The target was a DUF6292 domain-containing protein from Kutzneria.

Target sequence: MNVDPDSLTARGLANYVVSVAAALRVPGHAVHHEVSELSSAYLALHRRSPVFPEMDLMLLWDERHGWSVALETAPADDPVVLAYLGGDVLAEADEVHRFVEDVIAGRCPGQPEAPTPLDHDQIEELVWRLAARAEDGLAA

Starting antibody Fv, numbered sequentially along each chain: VH: QVQLQESGPGLVKPSQTLSLTCSFSGFSLSTSGVRVGWIRQPSGKGLEWLAHIKSNDDKYYNPSLKSRLTISKDTSKNQVSLKITSVTAADTAVYFCAHSDKGQPGLFYWGQGTLVTVSS VL: DIQMTQSTSSLSASVGDRVTITCRASQSISFRLNWYQQKPGKAVKLLIYYTLLLYSGVPSRFSGSGSGTDYTLTISSLQQEDFATYFCQQSRSDVYTFGQGTKLEIK

A model of the two together, with the target as the first chain:
């Protein structure tokens, strides 16, 4: 999404990512997000799945596909996604928490393939939904 | 839903240029990390990777064929094209296009393939 | 570039058999090994990516293993629909390569 970094939408994304990090008990220094043409977020989980125990997990978000859990590959390498949550790209924080715990338990939640990406109209709706979340952080 | 469909000339004469088009839906080459590539299979033989192009316009080619290959994209038309120059009978094959997103190693989505025959 | 070798070009097996197909890389590919299935005249289908992760809809009788240069695909109890050709492929670099394929035939 192309929005001003000082916009309500940009603050809404920051607030949403923080709410998910809080539900997962991920400390703030392990959380990053970017507002850009393809907005994204990254949370270092410092936990592993028994499916691939050699690597730490990370939690990823992007505006078109929503949440996913991936193997934490080197910075120069592409991530390897274990599962996409699917459904709403702004899934409730407790739903994201359950999804992450299912992956860590070695269960197969969500889906391995990327969800159908949001189209232009759905991205416009997402901009408004995030703007509405900007005040949630102010009230806290 | 991701779908890919190859189109090509069916028959090409030796020494001509083979042009192939992959038309797709369910993703866009404007999305960071998107990859579309070409693989071929001669009758009764294995799979040979030819090339792929990324959304940032980075291009990668099979080194043994690189001098003869050109891959390109038209993001507005949702198309990726491959040209193979100076074709011979050895270029007779079924040609597939395939796609993956960032985080999807390998080739997650394949077209059905299109047969190209090089013959006089 | 990285060469992939499937030393067995064909295998004969019966329904219910445990089948193992091997794949060797000319250099370490750090788990970036994918497996594909192709039936005659049909499209290629992804089975396994990143050595051992099952693609959507792939039955649990399929599994993968390996590290470094040596990788395997295992079918724990062969079914009638599993008779096909299986290809390995490395995605360590942006110059992909496939193994030659292993055809699994009915005995």
């Amino acid at each position: 999404m192309n929005v001003d970094p000082d916009s309500l939408t940009a603050r809404g994304l920051a607030n949403y990512v923080v709410s998910v990090a809080a539900a997962l008990r991920v400390p703030g220094h392990a959380v990053h997000h970017e507002v850009s043409e393809l907005s994204s977020a990254y949370l270092a989980l410092h936990r592993r799945s028994p499916v691939f125990p050699e690597m730490d997990l990370m939690l990823l978000w992007d505006e078109r596909h929503g949440w996913s859990v991936a193997l934490e590959t080197a910075p120069a390498d592409d991530p390897v996604v274990l599962a996409y949550l699917g459904g709403d790209v702004l899934a409730e924080a407790d739903e994201v928490h359950r999804f992450v715990e299912d992956v860590i338990a070695g269960r197969c939640p969500g889906q391995p393939e990327a969800p159908t990406p949001l189209d232009h109209d759905q991205i416009e709706e997402l901009v408004w939904r995030l703007a509405a979340r900007a005040e949630d952080g102010l009230a806290a | 839903q991701v779908q890919l469909q190859e189109s090509g000339p069916g028959l090409v004469k030796p020494s001509q240029t083979l042009s192939l088009t992959c038309s797709f839906s369910g993703f866009s080459l404007s999305t960071s990390g998107v990859r579309v590539g070409w693989i071929r299979q001669p009758s009764g033989k294995g799979l040979e990777w030819l090339a792929h192009i990324k959304s940032n316009d980075d291009k990668y080619y099979n080194p043994s064929l690189k001098s003869r290959l050109t891959i390109s994209k038209d993001t507005s038309k949702n198309q990726v094209s491959l040209k193979i120059t100076s074709v011979t009978a050895a270029d007779t094959a079924v040609y597939f296009c395939a796609h993956s997103d960032k985080g999807q190693p390998g080739l997650f989505y394949w077209g059905q393939g299109t047969l190209v025959t090089v013959s006089s | 570039d990285i060469q992939m070798t499937q030393s067995t070009s064909s295998l004969s097996a019966s329904v219910g058999d445990r089948v193992t197909i091997t794949c060797r890389a000319s250099q370490s590919i750090s788990f970036r090994l994918n497996w594909y299935q192709q039936k005659p005249g049909k499209a290629v289908k992804l089975l396994i990516y990143y050595t051992l992760l099952l693609y959507s809809g792939v039955p649990s009788r399929f599994s993968g293993s390996g590290s470094g240069t040596d990788y395997t695909l295992t079918i724990s109890s062969l079914q009638q629909e599993d008779f096909a050709t299986y290809f390995c492929q490395q995605s360590r670099s942006d110059v992909y390569t496939f193994g030659q394929g292993t055809k699994l035939e009915i005995k």

Binding was never measured; all structures and outcomes here are computed predictions.

## Trial 1: light-chain L52F

Light-chain Leu52, in CDR-L2, rested against target Val51 and Phe52. For the L52F variant, predicted binding deteriorated sharply. No reliable pose emerged, perhaps because a rigid ring fitted poorly there. The starting design remained the current lead.

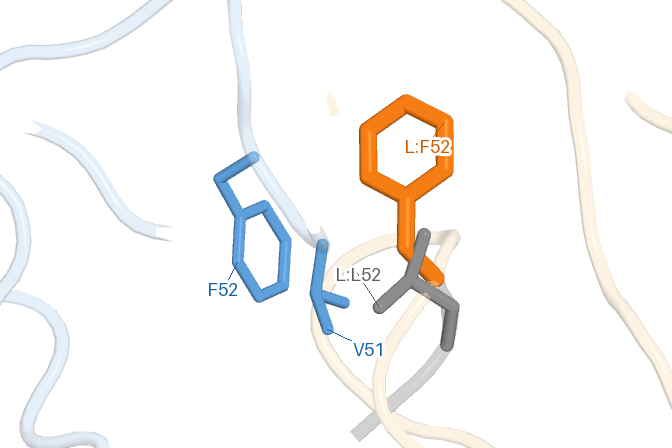
Light-chain L52F, with the old side chain gray, the new one orange, and target Val51 and Phe52 blue. These views use one predicted model apiece and draw its polar contacts as dashes; the text counts only contacts that most of the models share.

## Trial 2: light-chain Y49V

Light-chain Tyr49, a framework residue, hydrogen-bonded to the target's Val81 backbone and touched its Pro112. When assessed, Y49V was predicted to fall far short of the current lead. Its placement was uncertain, but valine lacks the hydroxyl and probably the reach for those contacts.

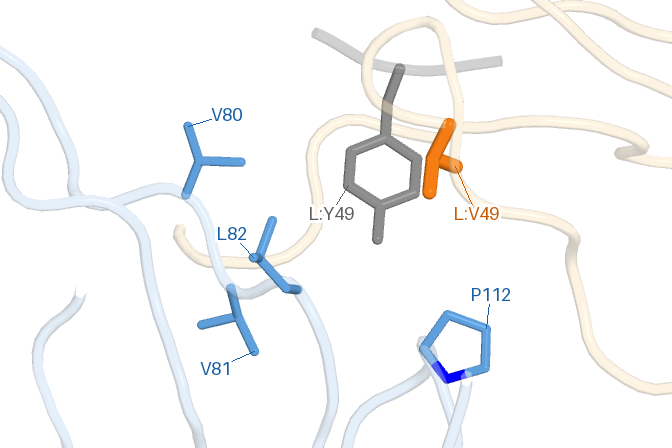
Light-chain Y49V with target Val80, Val81, Leu82 and Pro112.

## Trial 3: light-chain Y50W

Light-chain Tyr50, in CDR-L2, lay against a hydrophobic patch of target Phe52, Met55, Leu71 and Val80. The Y50W variant bound much worse in the model and had no dependable pose. The larger indole may not have fitted the patch.

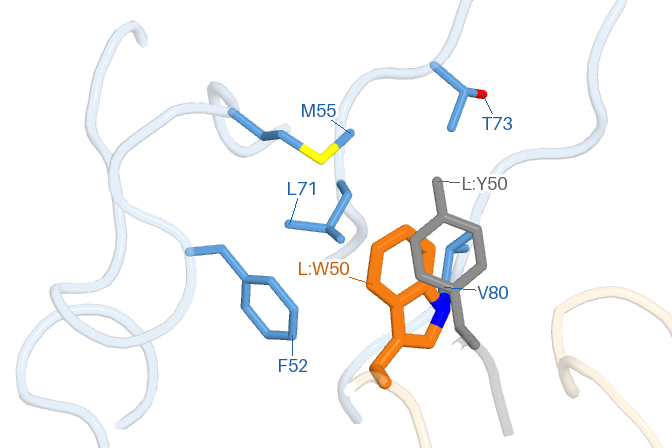
Light-chain Y50W with target Phe52, Met55, Leu71 and Val80.

## Trial 4: light-chain S56I

Light-chain Ser56, in CDR-L2, touched target Pro112 and hydrogen-bonded to target Glu113. In predicted binding, S56I was inferior to the current lead. Its contacts could not be established, though losing the serine hydroxyl plausibly contributed.

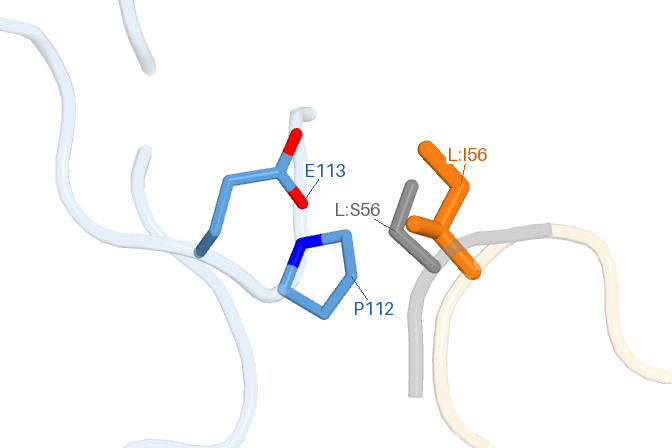
Light-chain S56I with target Pro112 and Glu113.

## Trial 5: light-chain Y55R

Light-chain Tyr55, in CDR-L2, only grazed target Pro112. With Y55R, the modelled hold on the target tightened, and this variant became the current lead.

The arginine lay along target Glu113 and formed a salt bridge with it. That glutamate also gained packing from heavy-chain Phe108 and a backbone hydrogen bond from light-chain Ser56. A complementary charge probably steadied it for these neighbors.

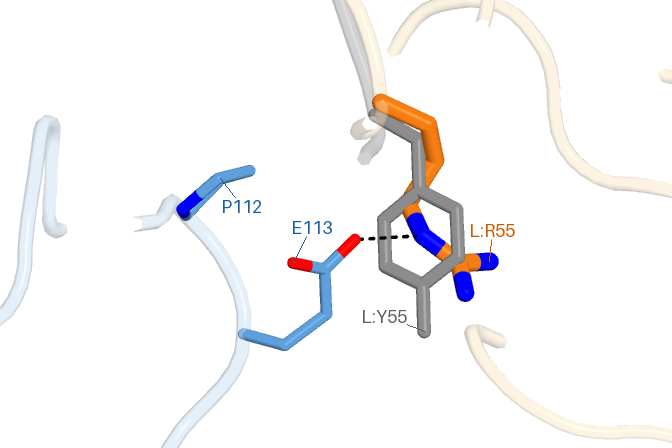
Light-chain Y55R with target Pro112 and Glu113.

## Trial 6: light-chain Y49I

Light-chain Tyr49 still reached the target's Val81 backbone and Pro112. Variant Y49I had far lower predicted affinity than the current lead, and no trustworthy pose. Like valine, isoleucine is β-branched and nonpolar, so it probably replaced neither the flat ring nor its hydroxyl.

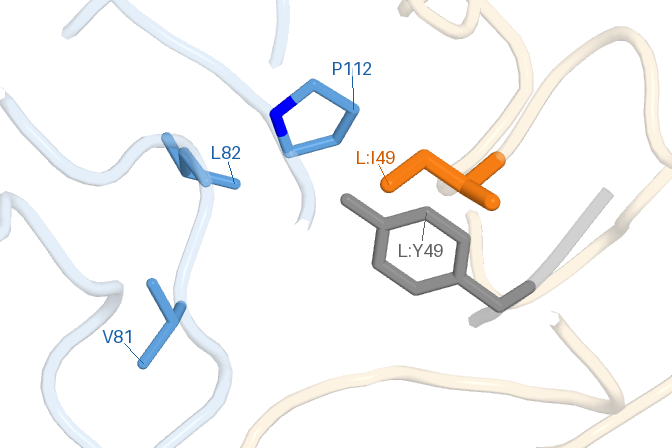
Light-chain Y49I with target Val81, Leu82 and Pro112.

## Trial 7: heavy-chain G103W

Heavy-chain Gly103, in CDR-H3, made a backbone-to-backbone hydrogen bond with Val81 in a target strand. For the G103W variant, computed binding weakened greatly, leaving the complex ill-defined. Backbone pairing requires a close approach, which glycine's small size and flexibility probably allowed and tryptophan hindered.

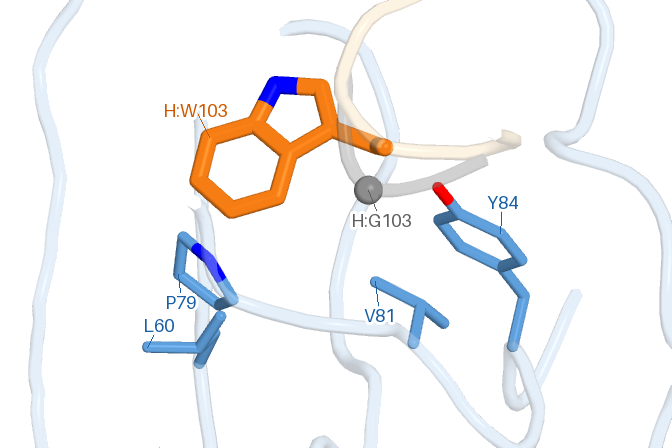
Heavy-chain G103W with target Leu60, Pro79, Val81 and Tyr84.

## Trial 8: light-chain F31I

Light-chain Phe31, in CDR-L1, leaned on target Phe52. On assessment, F31I was predicted to underperform the current lead by a wide margin. It could not be placed reliably, but the result suggested that aromatic shape mattered beyond hydrophobicity alone.

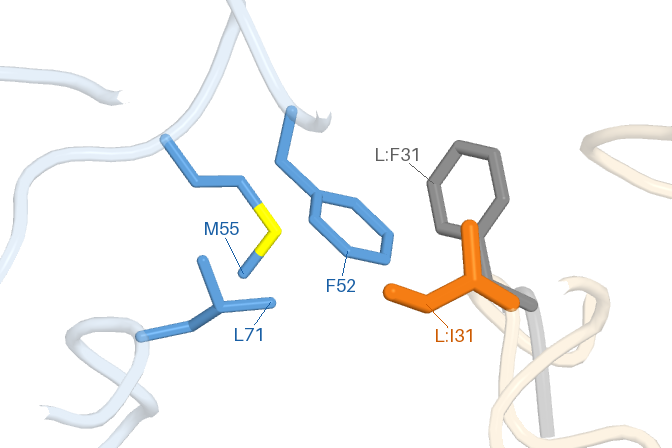
Light-chain F31I with target Phe52, Met55 and Leu71.

## Trial 9: light-chain Y49R

Arginine next replaced light-chain Tyr49, the partner of target Val81 and Pro112. The Y49R variant was expected to bind far worse, and its pose was unresolved. Length and hydrogen-bond donors apparently did not suffice, pointing to the ring that all three replacements lacked.

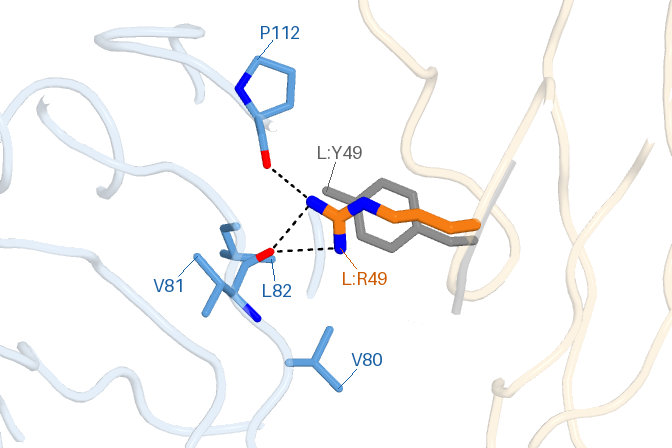
Light-chain Y49R with target Val80, Val81, Leu82 and Pro112.

## Trial 10: light-chain S56K

Light-chain Ser56 now held target Glu113 through both backbone and side chain while touching target Pro112. In terms of modelled binding, S56K left the antibody inferior to the current lead.

Lysine kept the proline contact but lost both hydrogen bonds, and light-chain Tyr49 lost its contacts with target Val81 and Pro112. Together with S56I, this suggested a site suited to a small polar residue.

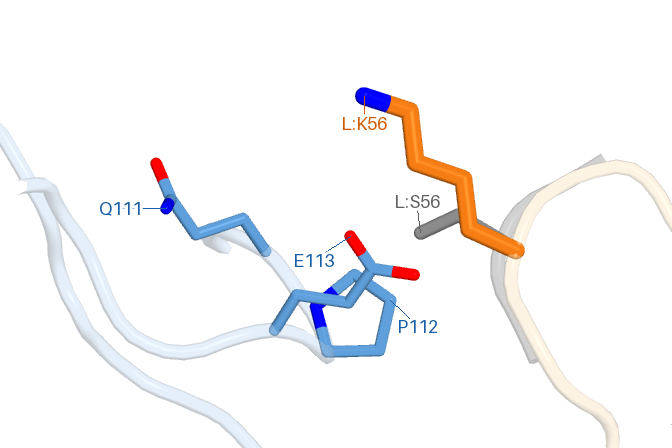
Light-chain S56K with target Gln111, Pro112 and Glu113.

## Trial 11: heavy-chain Y109L

Heavy-chain Tyr109, in CDR-H3, made only glancing contact with target Glu113. With Y109L, the predicted hold loosened drastically, and no credible pose remained. So faint a contact did not explain a loss this large.

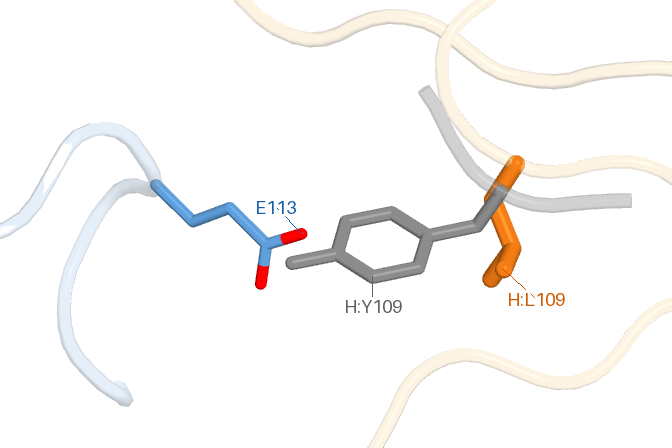
Heavy-chain Y109L with target Glu113.

## Trial 12: light-chain R32Y

Light-chain Arg32, in CDR-L1, formed a salt bridge with target Asp77. Variant R32Y showed higher computed affinity and became the current lead, now carrying light-chain R32Y/Y55R.

The tyrosine hydrogen-bonded to the target's Asp78 backbone and rested on its Val80. Light-chain Leu53 gained contact with target Phe52, while light-chain Tyr49 lost its bond to target Val81. The new contacts presumably outweighed both that bond and the salt bridge.

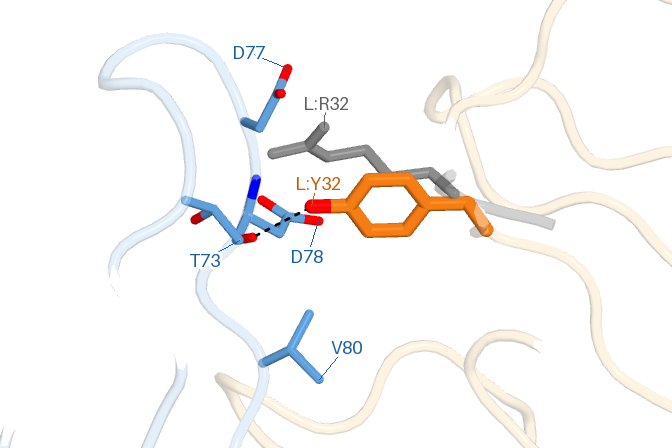
Light-chain R32Y with target Thr73, Asp77, Asp78 and Val80.

## Trial 13: heavy-chain F108L

Heavy-chain Phe108, in CDR-H3, sat against target Glu113. For the F108L variant, predicted binding declined.

Leucine made no lasting target contact. Heavy-chain Gln104 gained a hydrogen bond to the target's Pro112 backbone, but light-chain Tyr49, Leu52 and Leu53 lost their packing against target Pro112, Val51 and Phe52, respectively. The ring may have helped seat the wider interface.

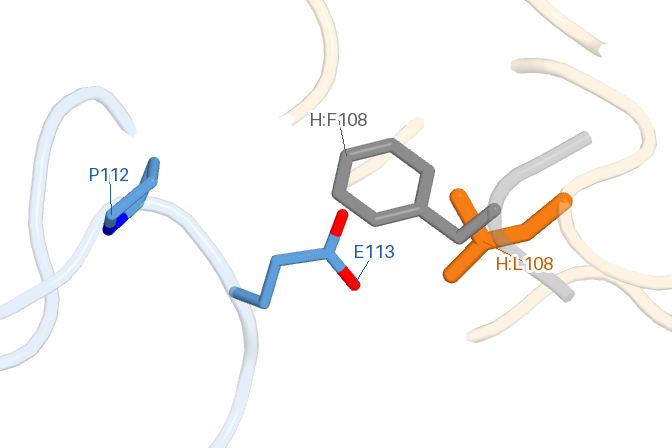
Heavy-chain F108L with target Pro112 and Glu113.

## Trial 14: light-chain Y32I

Light-chain Tyr32 contacted the target's Asp78 backbone and Val80. Once assessed, Y32I trailed far behind the current lead in predicted binding and gave no convincing pose. Tyrosine and arginine both offer reach and a polar tip, which this position may have needed.

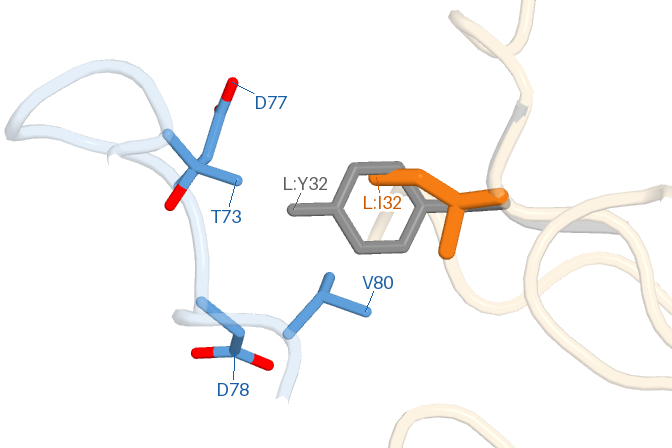
Light-chain Y32I, overlaid on the earlier design's pose, with target Thr73, Asp77, Asp78 and Val80.

## Trial 15: light-chain L52N

Light-chain Leu52 still lay against target Val51 and Phe52. The model's verdict on L52N was that it bound much worse than the current lead.

Asparagine touched only target Phe52. Heavy-chain Tyr109 gained a hydrogen bond to target Glu113, but that glutamate lost its packing with heavy-chain Phe108 and its bond to the light-chain Ser56 backbone. Light-chain Tyr49 also left target Pro112. A short polar side chain probably covered the hydrophobic surface too poorly to keep the antibody seated.

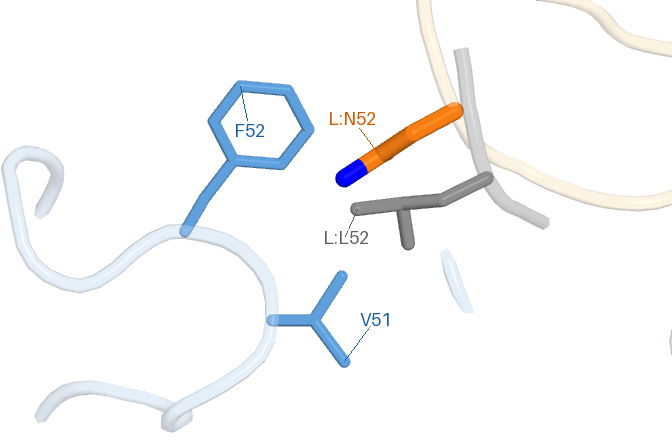
Light-chain L52N with target Val51 and Phe52.

## Trial 16: heavy-chain P105F

Heavy-chain Pro105, in CDR-H3, nestled against target Val80. In expected binding, P105F was far inferior to the current lead, and its placement was doubtful. Phenylalanine may have crowded the target strand or removed a backbone constraint that shaped the loop.

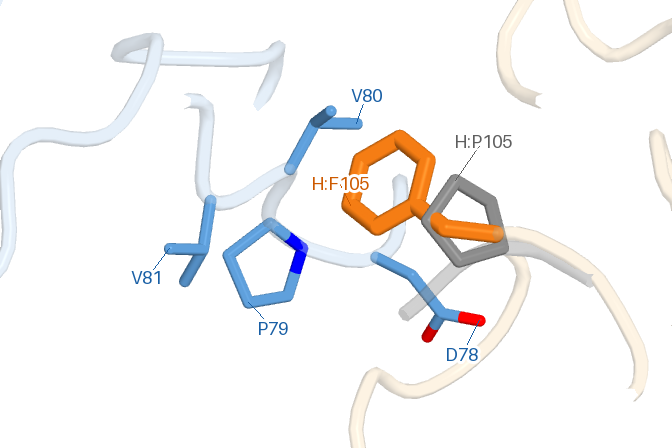
Heavy-chain P105F, overlaid on the earlier design's pose, with target Asp78, Pro79, Val80 and Val81.

## Trial 17: light-chain L52R

Arginine replaced light-chain Leu52, which contacted target Val51 and Phe52. With L52R, the predicted hold tightened greatly, making this variant the current lead.

Arginine kept contact with target Phe52 and added a salt bridge to target Glu54, which light-chain Phe31 now also touched. Light-chain Tyr49 met target Val80 and regained its bond to target Val81. Meanwhile, heavy-chain Lys102 left target Pro79, and light-chain Tyr32 lost its contacts with target Asp78 and Val80. Unlike phenylalanine or asparagine, arginine offered both a flexible aliphatic stem and a complementary charge, which likely explained the gain.

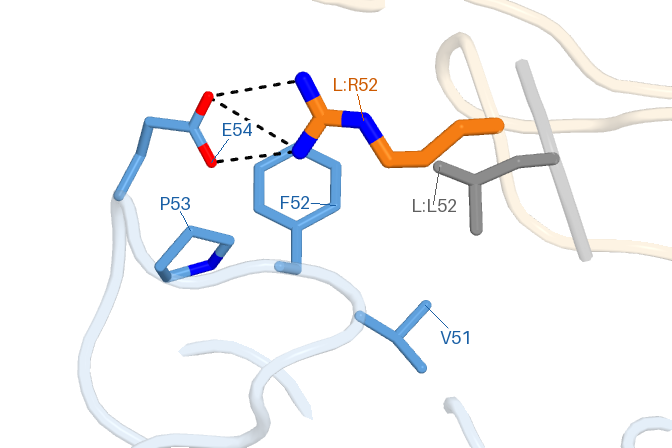
Light-chain L52R with target Val51, Phe52, Pro53 and Glu54.

## What the predictions favored

The best design carried light-chain R32Y/L52R/Y55R. It had a confidently modelled interface and far better predicted binding than the start.

Final sequence: VH: QVQLQESGPGLVKPSQTLSLTCSFSGFSLSTSGVRVGWIRQPSGKGLEWLAHIKSNDDKYYNPSLKSRLTISKDTSKNQVSLKITSVTAADTAVYFCAHSDKGQPGLFYWGQGTLVTVSS VL: DIQMTQSTSSLSASVGDRVTITCRASQSISFYLNWYQQKPGKAVKLLIYYTRLLRSGVPSRFSGSGSGTDYTLTISSLQQEDFATYFCQQSRSDVYTFGQGTKLEIK

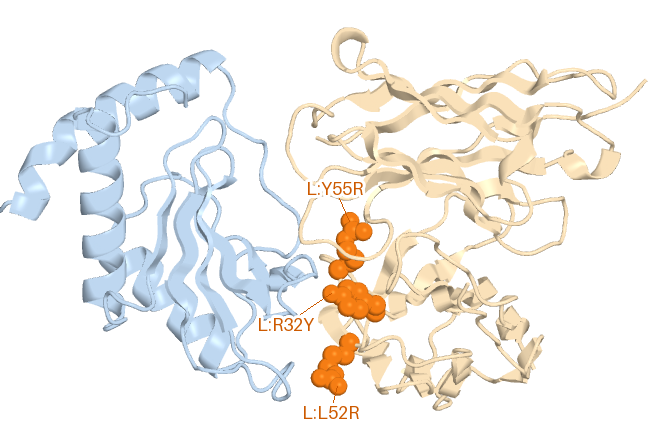
The final complex, with the target pale blue, the antibody pale orange and the light-chain R32Y/L52R/Y55R side chains as orange spheres.

The predictions favored arginines at light-chain positions 52 and 55, paired with Glu54 and Glu113 in the target's loops. Charge was not preferred everywhere. Light-chain Arg92 kept a salt bridge to target Asp77, but tyrosine outranked arginine at light-chain position 32, although its new contacts did not persist in the best design.

Around target Phe52, Val80 and Pro112, the predictions favored the aromatic rings of light-chain Phe31, Tyr49 and Tyr50. Heavy-chain Phe108 and Tyr109, near target Glu113, were also best left aromatic. Close approaches suited compact residues: heavy-chain Gly103 and Pro105 along the target's Val80–Val81 strand, and light-chain Ser56 beside target Glu113.

The substitutions to avoid, by these predictions, were those that enlarged the compact residues, removed those aromatic rings, put tryptophan at light-chain position 50, or placed a rigid ring or short amide at light-chain position 52.